# An antibody Fv against a bacterial BON domain-containing protein

The starting design is an antibody Fv that straddles the N-terminal loop of a bacterial BON domain-containing protein and the end of one of its helices. The structures and changes in binding described here all come from computation, not experiment.

Target: MPSPITPFVDEAESLQIDDLTVENQTDRVSLYGSLALTRDKQGLARARELKALVDSVVAALEYDETLPDAVATKPPDQVPNPFG

Starting design: VH: EVQLQQSGPELVQPGASVKISCKTSGYTFTLFTIHWVKQSHGKSLEWIGGIYPGDGDTSYKQSFKDKATLTVDKSSSTAYMELNSLTSEDSAVYYCATFGLAYWGQGTLVTVSA VL: DILLTQSPAILSVSPGERVSFSCRASQSIHLWLHWFQQRINGSPRLLIEYASRLASGIPSRFSGSGSGTDFTLTINSVESEDIADYYCQQGSALPYTFGSGTKLEIK

Backbone model:
Amino acid sequence: MPSPITPFVDEAESLQIDDLTVENQTDRVSLYGSLALTRDKQGLARARELKALVDSVVAALEYDETLPDAVATKPPDQVPNPFG
Amino acid sequence: EVQLQQSGPELVQPGASVKISCKTSGYTFTLFTIHWVKQSHGKSLEWIGGIYPGDGDTSYKQSFKDKATLTVDKSSSTAYMELNSLTSEDSAVYYCATFGLAYWGQGTLVTVSA
Amino acid sequence: DILLTQSPAILSVSPGERVSFSCRASQSIHLWLHWFQQRINGSPRLLIEYASRLASGIPSRFSGSGSGTDFTLTINSVESEDIADYYCQQGSALPYTFGSGTKLEIK
């Protein structure tokens, strides 16, 4: 299946798989909500959609030779260190 | 620095097999897929397949499924492509690449004598 | 398979001229379009990733644009070392595919 988005590149891209929302950002791809992969033909189709998404994320991450060990899950509010 | 060093040129007879090596250095071998690409003389580039060294999972272009076999040796950080049942149509330069297709080996010329 | 059509097959220009290379995909590939340079006797070299992102170490005279199906590589002032073949490649779907290339010649 073709990639449904370009992970980490175009922040305007998003995807909906039933009740699962996929949001694209430059430092992450967020998946939230729910998805049931039922044991029927519809479940197979949804599983293939999810696989295509995950495969595209892996391919995009592999292009970055300088991957950090971690990025923040969300930025905290920061107060400047008064000790300098 | 990332380097991919391929084995030297091969001159082979029709019907034989050849195994090309791609030795990597400068990065964590098991984290990044090794891709293989064919370039016939005067023709465009053609993706053959890829192998993820972490678990050995492979993918192939359909036309290469019965022609090419991709393997890895984690202990030597080396990827291999074996081409079987060679014909003159297999004469080409073969490349390995990684980080997607960002880094390439120098290429291996395979010549199948008619 | 996703077909990439490059045009023209040959570009012949003078040093200092602006030149553009065209690549068209048979279906939308979003921004999954990469450009490669291949000099005589050399391996392919990544120039542009994801349609417009300049690869590491590539001179700023190279740029890329487009999305979906129509993509352009541009050299804003051609230099003699730019003599090469140029290929587009899509990473949207397996099998990955390449265009047939455009040869750049310098008069």
């Amino acid at each position: 299946m073709p990639s449904p988005i370009t992970p980490f590149v175009d922040e305007a891209e998003s995807l909906q798989i039933d009740d699962l929302t996929v949001e694209n950002q430059t430092d992450r791809v967020s998946l939230y909500g729910s998805l049931a992969l039922t044991r029927d033909k519809q479940g197979l189709a949804r599983a293939r959609e999810l696989k295509a998404l995950v495969d595209s994320v892996v391919a995009a991450l592999e292009y970055d030779e300088t991957l950090p060990d971690a990025v923040a899950t969300k930025p905290p509010d920061q107060v400047p260190n008064p000790f300098g | 620095e990332v380097q991919l060093q391929q084995s030297g040129p091969e001159l082979v007879q029709p019907g034989a097999s050849v195994k090309i090596s791609c030795k990597t250095s400068g990065y964590t071998f098991t984290l990044f897929t090794i891709h293989w690409v064919k370039q016939s003389h005067g023709k465009s580039l053609e993706w053959i397949g890829g192998i993820y060294p972490g678990d050995g999972d492979t993918s192939y272009k359909q036309s290469f499924k019965d022609k090419a076999t991709l393997t890895v040796d984690k202990s030597s950080s080396t990827a291999y492509m074996e081409l079987n049942s060679l014909t003159s149509e297999d004469s080409a330069v073969y490349y390995c690449a990684t980080f997607g297709l960002a880094y390439w080996g120098q290429g291996t010329l395979v010549t199948v004598s008619a | 398979d996703i077909l990439l059509t490059q045009s023209p097959a040959i570009l012949s220009v003078s040093p200092g001229e602006r030149v553009s290379f065209s690549c068209r995909a048979s279906q939308s590939i979003h921004l999954w379009l990469h450009w490669f340079q291949q000099r005589i006797n050399g391996s392919p070299r990544l120039l542009i990733e994801y349609a417009s992102r300049l690869a590491s170490g590539i001179p700023s005279r190279f740029s890329g644009s487009g999305s979906g199906t129509d993509f352009t590589l541009t050299i804003n002032s051609v230099e003699s070392e730019d003599i090469a073949d140029y290929y587009c490649q899509q990473g949207s779907a397996l099998p990955y595919t390449f265009g047939s290339g455009t040869k750049l010649e310098i008069k």

Numbering is sequential along each chain. Binder residues carry VH or VL, and residues without a prefix belong to the target.

VL follows the N-terminal loop from P2 to E13, with VL W32 lying between that loop and helix residues S56, A59 and A60. VH covers the end of the helix and the turn beyond: VH F32 and VH T33 meet E62, while CDR-H3 lines Y63, D64 and E65.

## The N-terminal loop and the end of the helix

The first step combines VL W32Q, VL G91Q and VL A93Y, and the predicted verdict is strongly destabilizing for binding. No dependable complex emerges. The tryptophan had bridged loop and helix and hydrogen-bonded to the I5 backbone, the glycine sat near S3, and the alanine rested on P2. Lost aromatic surface or crowding in CDR-L3 could each be responsible.

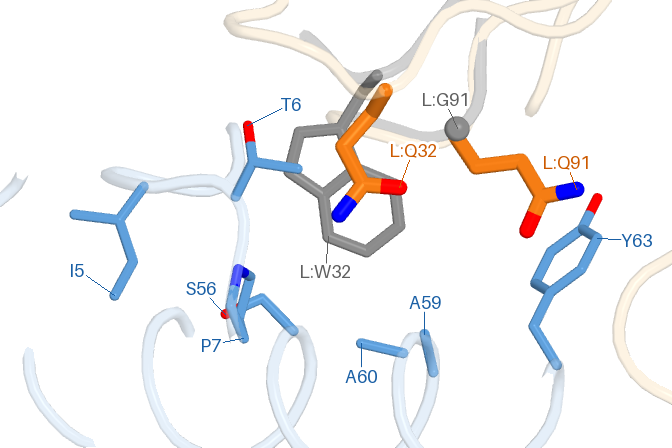
VL W32Q and VL G91Q laid onto the earlier pose near T6, P7 and A60, with old side chains gray, new ones orange and target residues blue. Throughout, dashed lines are the polar contacts of just the one model drawn; the text counts only contacts that most of the models share.

Given VH Y52W, the model expects diminished binding. Either ring at this CDR-H2 position only grazes E62. Elsewhere VL gains packing on Y63 and A60 but loses a hydrogen bond to S3 and its contact with P2, so the larger ring may shift the whole Fv. The starting design stays.

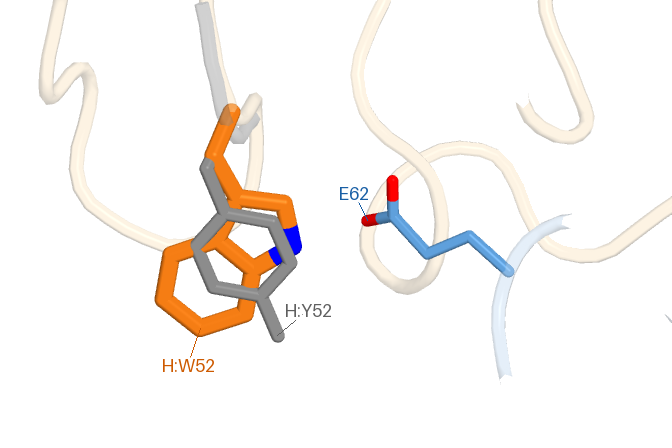
VH Y52W beside E62.

Relative to the running best, VH F32H seems to strongly disfavor complex formation. The phenylalanine in CDR-H1 lay against E62, and with histidine the Fv finds no reliable placement. I infer that the position needs a nonpolar ring, either to cover the glutamate's aliphatic stem or to support its own loop.

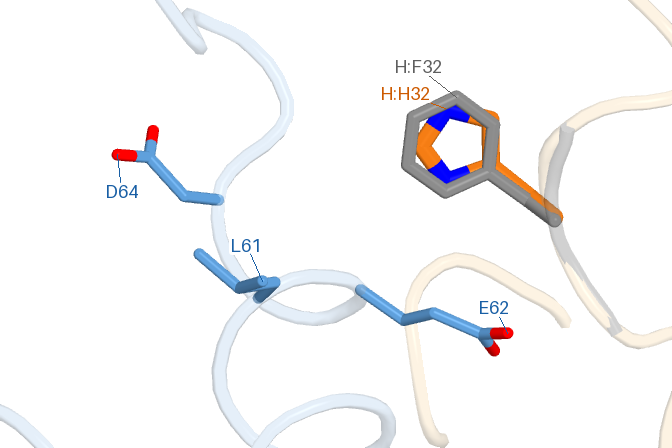
VH F32H laid onto the earlier pose near L61, E62 and D64.

For VL L31S, the model expects binding to hold about level. Serine keeps the backbone hydrogen bond and the packing with T6 but no longer reaches D10, and nearby contacts reshuffle. A main-chain bond does not require leucine, which may explain the tolerance. The substitution is not carried forward.

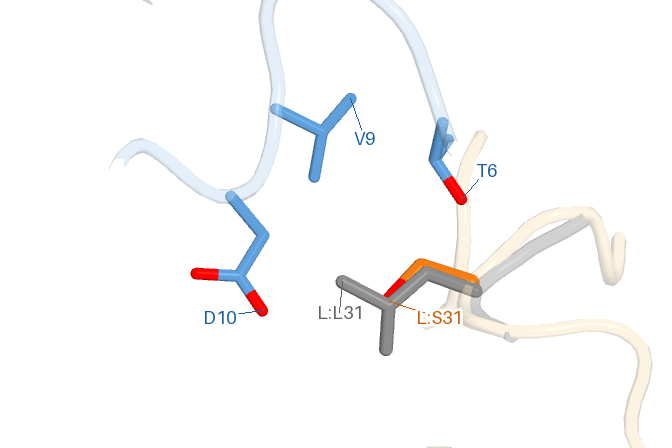
VL L31S with T6, V9 and D10.

## CDR-H3 and the two CDR1 loops

Next come VH L31I, VH F99R and VH L101P, together predicted to be severely destabilizing. The model cannot settle on a complex. VH L31 had only skirted E62, VH F99 lay over D64 and E65, and the VH L101 backbone hydrogen-bonded to Y63. Proline lacks an amide hydrogen and restricts the loop, making it a plausible but unproven cause.

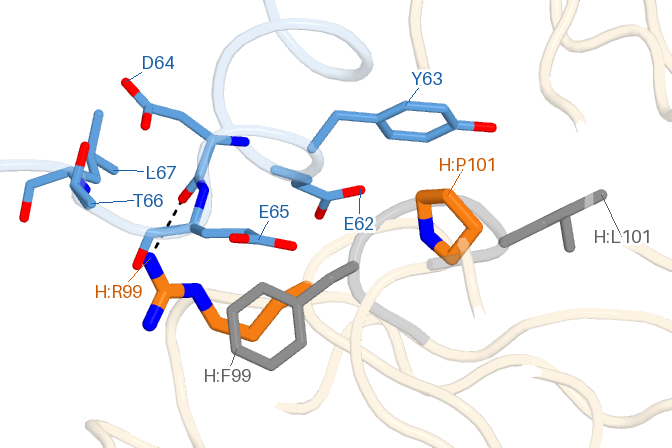
VH F99R and VH L101P along the stretch from E62 to L67.

With VH L31I, VH A102S and VL H30R, expected binding is essentially unaltered. Isoleucine stays peripheral, and serine largely withdraws from Y63. Arginine keeps the histidine's contacts with P4, adds packing on I5 and turns the hydrogen bond to E13 into a salt bridge. Gains and losses may cancel, and the running best is unchanged.

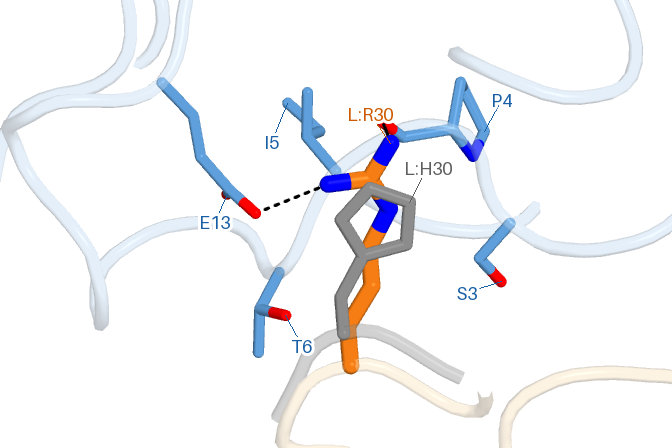
VL H30R with P4, I5 and E13.

VH F32Q appears to disfavor the complex heavily against the running best. The ring that covered E62 is gone, and no trustworthy arrangement remains. Glutamine could in principle hydrogen-bond to a glutamate, but like histidine it seems a poor replacement for nonpolar bulk here.

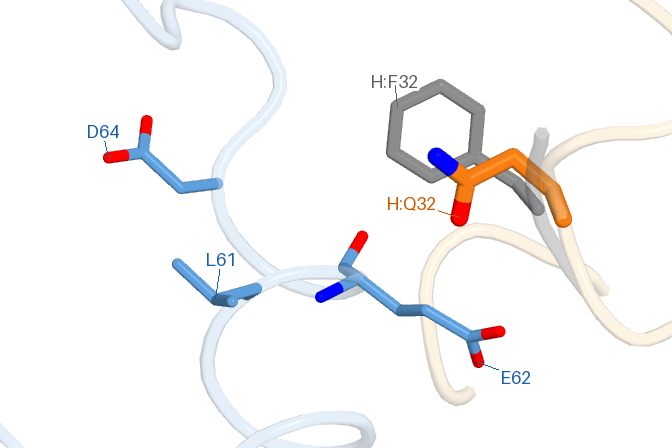
VH F32Q near L61, E62 and D64.

For VL A93S, binding is predicted to fall. Serine still touches P2, but VL S92 loses its main-chain pairing with S3, VL W32 leaves S3, and VL H30 releases E13. A hydroxyl beside the nonpolar proline ring may unsettle the way the N-terminal loop lies along VL.

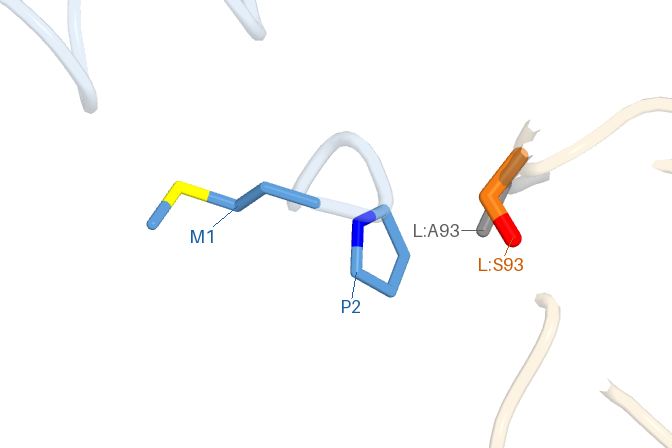
VL A93S beside M1 and P2.

The step with VH F32H, VL Q27I and VL H30R is computed to be strongly destabilizing. It yields no credible complex in which to follow the former contacts with E62, P4 and E13, or the faint one between VL Q27 and P2. VH F32H did as much alone, so it could account for the result.

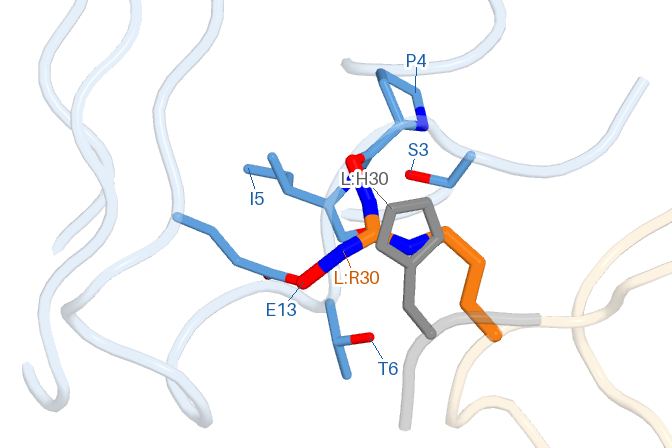
VL H30R near P4, I5 and E13.

Given VH G100L and VL H30N, the model expects greatly diminished binding and cannot place the Fv with any certainty. The glycine sat close to E62 and Y63, where leucine may not fit, and asparagine may be too short to link P4 and E13 as histidine did. The two effects cannot be separated.

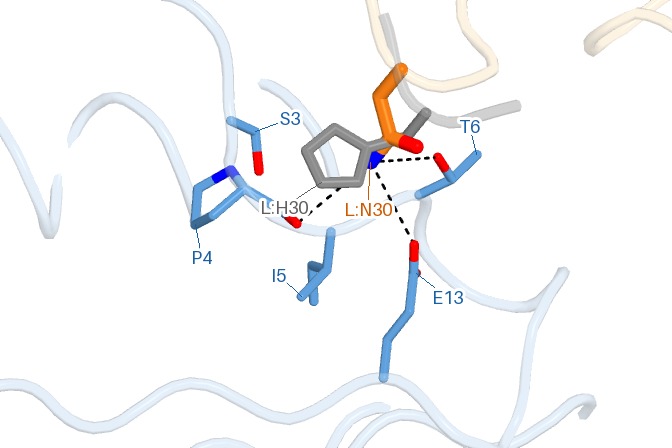
VL H30N near P4, I5 and E13.

Together, VH T33N, VH Y103H and VL Y50I seem to disfavor complex formation sharply. These positions had supplied hydrogen bonds to E62, a hydrogen bond and packing with E65, and a ring against T6 and V9, respectively. With all of them disturbed and no clear complex to inspect, none can be singled out.

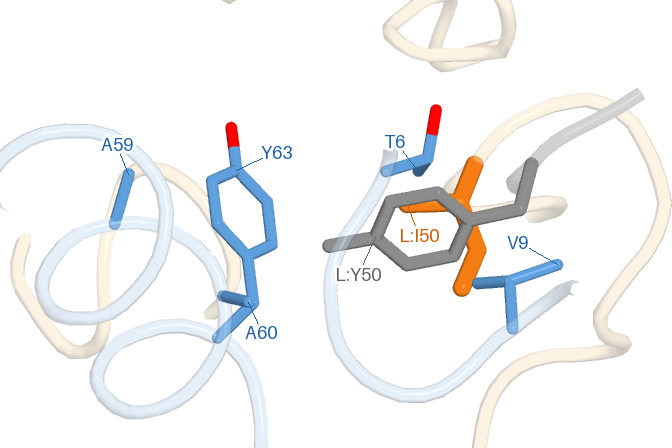
VL Y50I near T6, V9, A60 and Y63.

## The cleft beside S56 and the acidic turn

For VL Q27W with VL W32K, the model expects binding to rise. The new tryptophan lies against M1, where glutamine had only brushed P2. Lysine gives up most of the old ring's packing but hydrogen-bonds to S56 and the backbones of S3 and I5, as suits an amine on a flexible arm. VL also gains contacts with Y63 and A60, while losing the bonds from VL H30 to E13 and from VL S92 to S3. Either substitution could supply the gain, and both enter the running best.

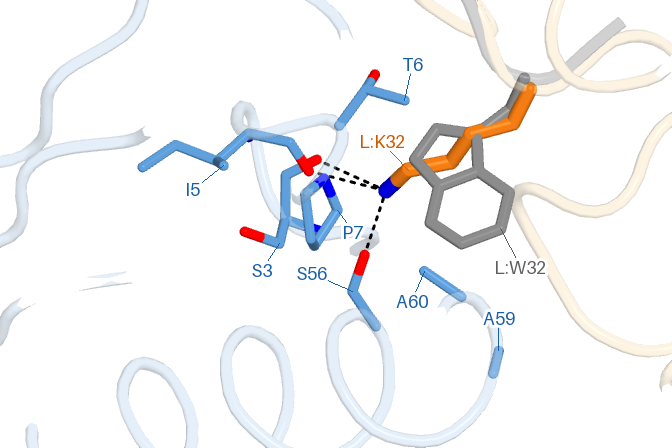
VL W32K among S3, I5, T6 and S56.

On that background, VH F99R, VH A102G and VL K32W are predicted to be destabilizing. Tryptophan again fills the cleft between loop and helix, and arginine hydrogen-bonds to the backbones of D64 and E65. Glycine, however, nearly loses touch with Y63, and VL E49 leaves it too. Poorer coverage of that tyrosine may be the cost. The running best stays.

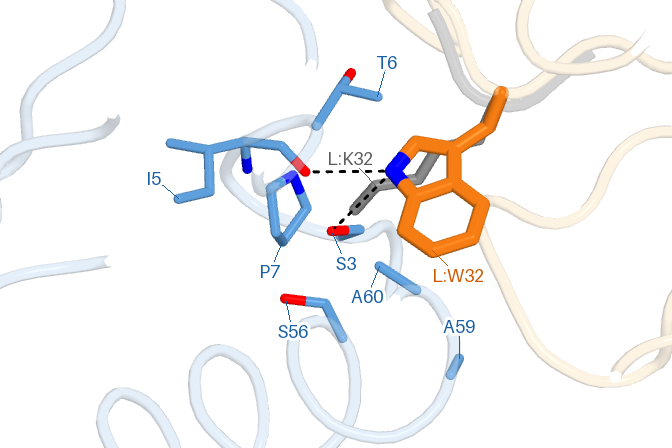
VL K32W among T6, P7, S56 and A60.

Given VH I34V, VH A102R and VL K32W, the model expects improved binding. VH position 34 makes no lasting target contact either way, and tryptophan restores the broad packing in the cleft. Where alanine only touched Y63, arginine lies along Y63 and E65, hydrogen-bonds to the Y63 backbone and forms a salt bridge with E65, although VH L101 loses its bond to Y63. The previous step also restored the tryptophan, so I suspect the arginine, which suits this acidic turn, though it is not tested alone. All three are carried forward.

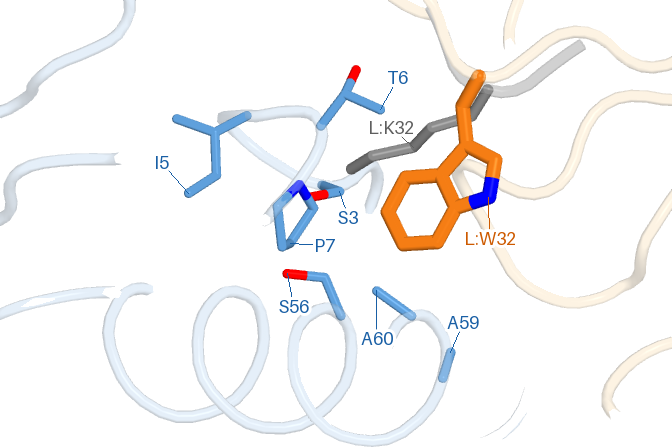
VL K32W with S3, T6, P7, A59 and A60.

Relative to this running best, VH F32V, VH Y52N and VH R102Y seem to disfavor the complex strongly. Valine still touches E62, while asparagine drifts out of contact. Tyrosine covers Y63 and E65 but makes neither the salt bridge nor the backbone hydrogen bond. Losing the charge may matter, as may losing the ring at VH position 32.

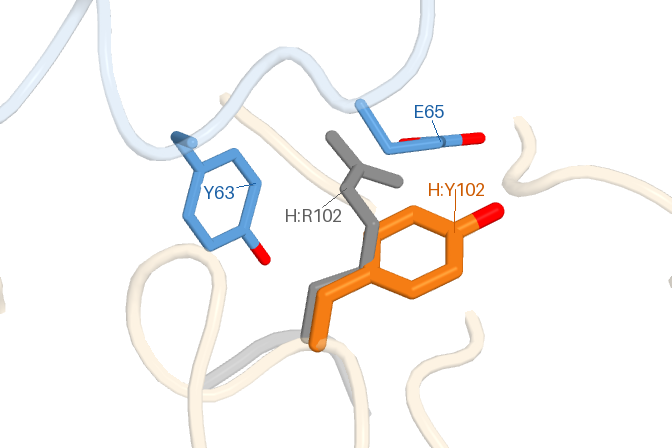
VH R102Y against Y63 and E65.

For VH F99M, VH R102I and VL W32T, binding is expected to fall steeply. Methionine keeps E65 but loses D64, isoleucine offers packing without the arginine's polar bonds, and threonine hardly reaches T6, vacating the cleft. New main-chain bonds from CDR-H3 to E62 and Y63 apparently cannot compensate.

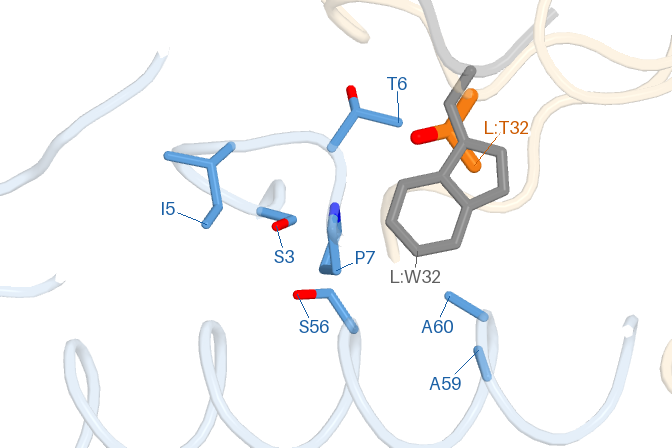
VL W32T near T6, P7, S56 and A60.

VH F99R alone is predicted to stabilize binding. Phenylalanine had rested on D64 and E65, whereas arginine hydrogen-bonds to the backbones of E62 and D64. VH F32 now also reaches L67, and VL S56 bonds to E65. A guanidinium probably suits the carbonyls and negative charge at this helix end, so the earlier losses with VH F99R likely reflect its companion substitutions or the different background. It joins the running best.

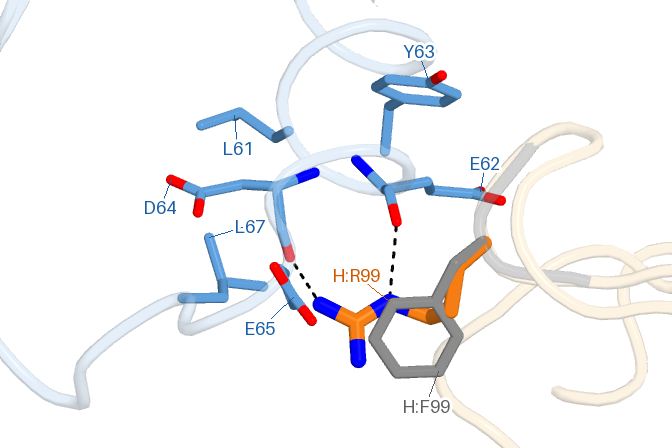
VH F99R with E62, Y63, D64 and E65.

## Around E62 and E13

With VH F32Y, VH T33D and VL H30R, expected binding is greatly diminished. Tyrosine keeps the packing on E62 and L67, and arginine again pairs with E13. Aspartate retains the backbone bond to E62 but replaces threonine's side-chain hydrogen bond with a neighboring negative charge. Repulsion is the likeliest cause, although the added hydroxyl at VH position 32 may contribute. The running best stays.

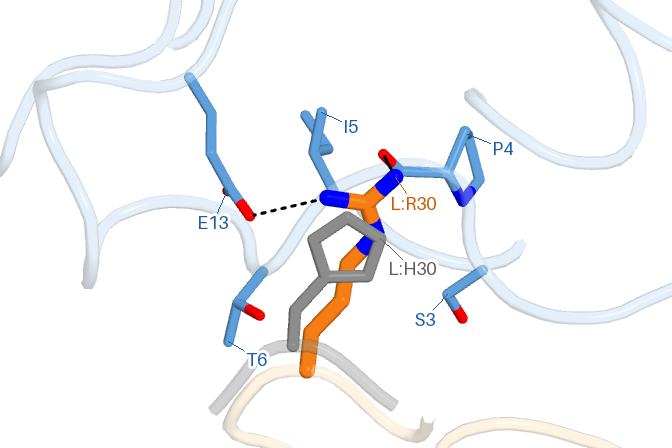
VL H30R beside P4, I5 and E13.

## The resulting interface

The best design overall carries VH I34V, VH F99R, VH A102R and VL Q27W, with VL W32 restored. Its predicted binding is far better than that of the start, and the model places it with confidence.

Final design: VH: EVQLQQSGPELVQPGASVKISCKTSGYTFTLFTVHWVKQSHGKSLEWIGGIYPGDGDTSYKQSFKDKATLTVDKSSSTAYMELNSLTSEDSAVYYCATRGLRYWGQGTLVTVSA VL: DILLTQSPAILSVSPGERVSFSCRASWSIHLWLHWFQQRINGSPRLLIEYASRLASGIPSRFSGSGSGTDFTLTINSVESEDIADYYCQQGSALPYTFGSGTKLEIK

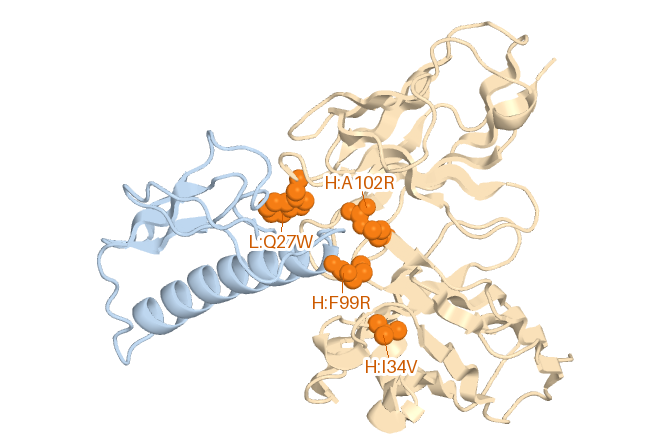
The whole final complex, with the target pale blue, the binder pale orange and side chains that differ from the start as orange spheres.

The predictions favor positive charge facing the acidic turn: arginine at VH 99 for the E62 and D64 backbones and, on less direct evidence, at VH 102 for Y63 and E65. Around E62 they favor phenylalanine at VH 32 and the neutral hydroxyl of VH T33, with VH Y103 bonding to E65.

Along the N-terminal loop, they favor a long or large side chain at VL 32, either tryptophan for packing or lysine for hydrogen bonds. Histidine at VL 30 links P4 and E13, and arginine appears tolerated. VL S92 pairs with S3, alanine suits VL 93 beside P2, and VL 31 is more permissive. VL W27 has no steady contact in the final complex, so its contribution remains uncertain.

The predictions argue against histidine or glutamine at VH 32, tryptophan at VH 52 and serine at VL 93. On evidence from combined substitutions only, they also discourage an acid facing E62, smaller polar residues at VL 32, and bulk or proline at VH 100 and VH 101, respectively.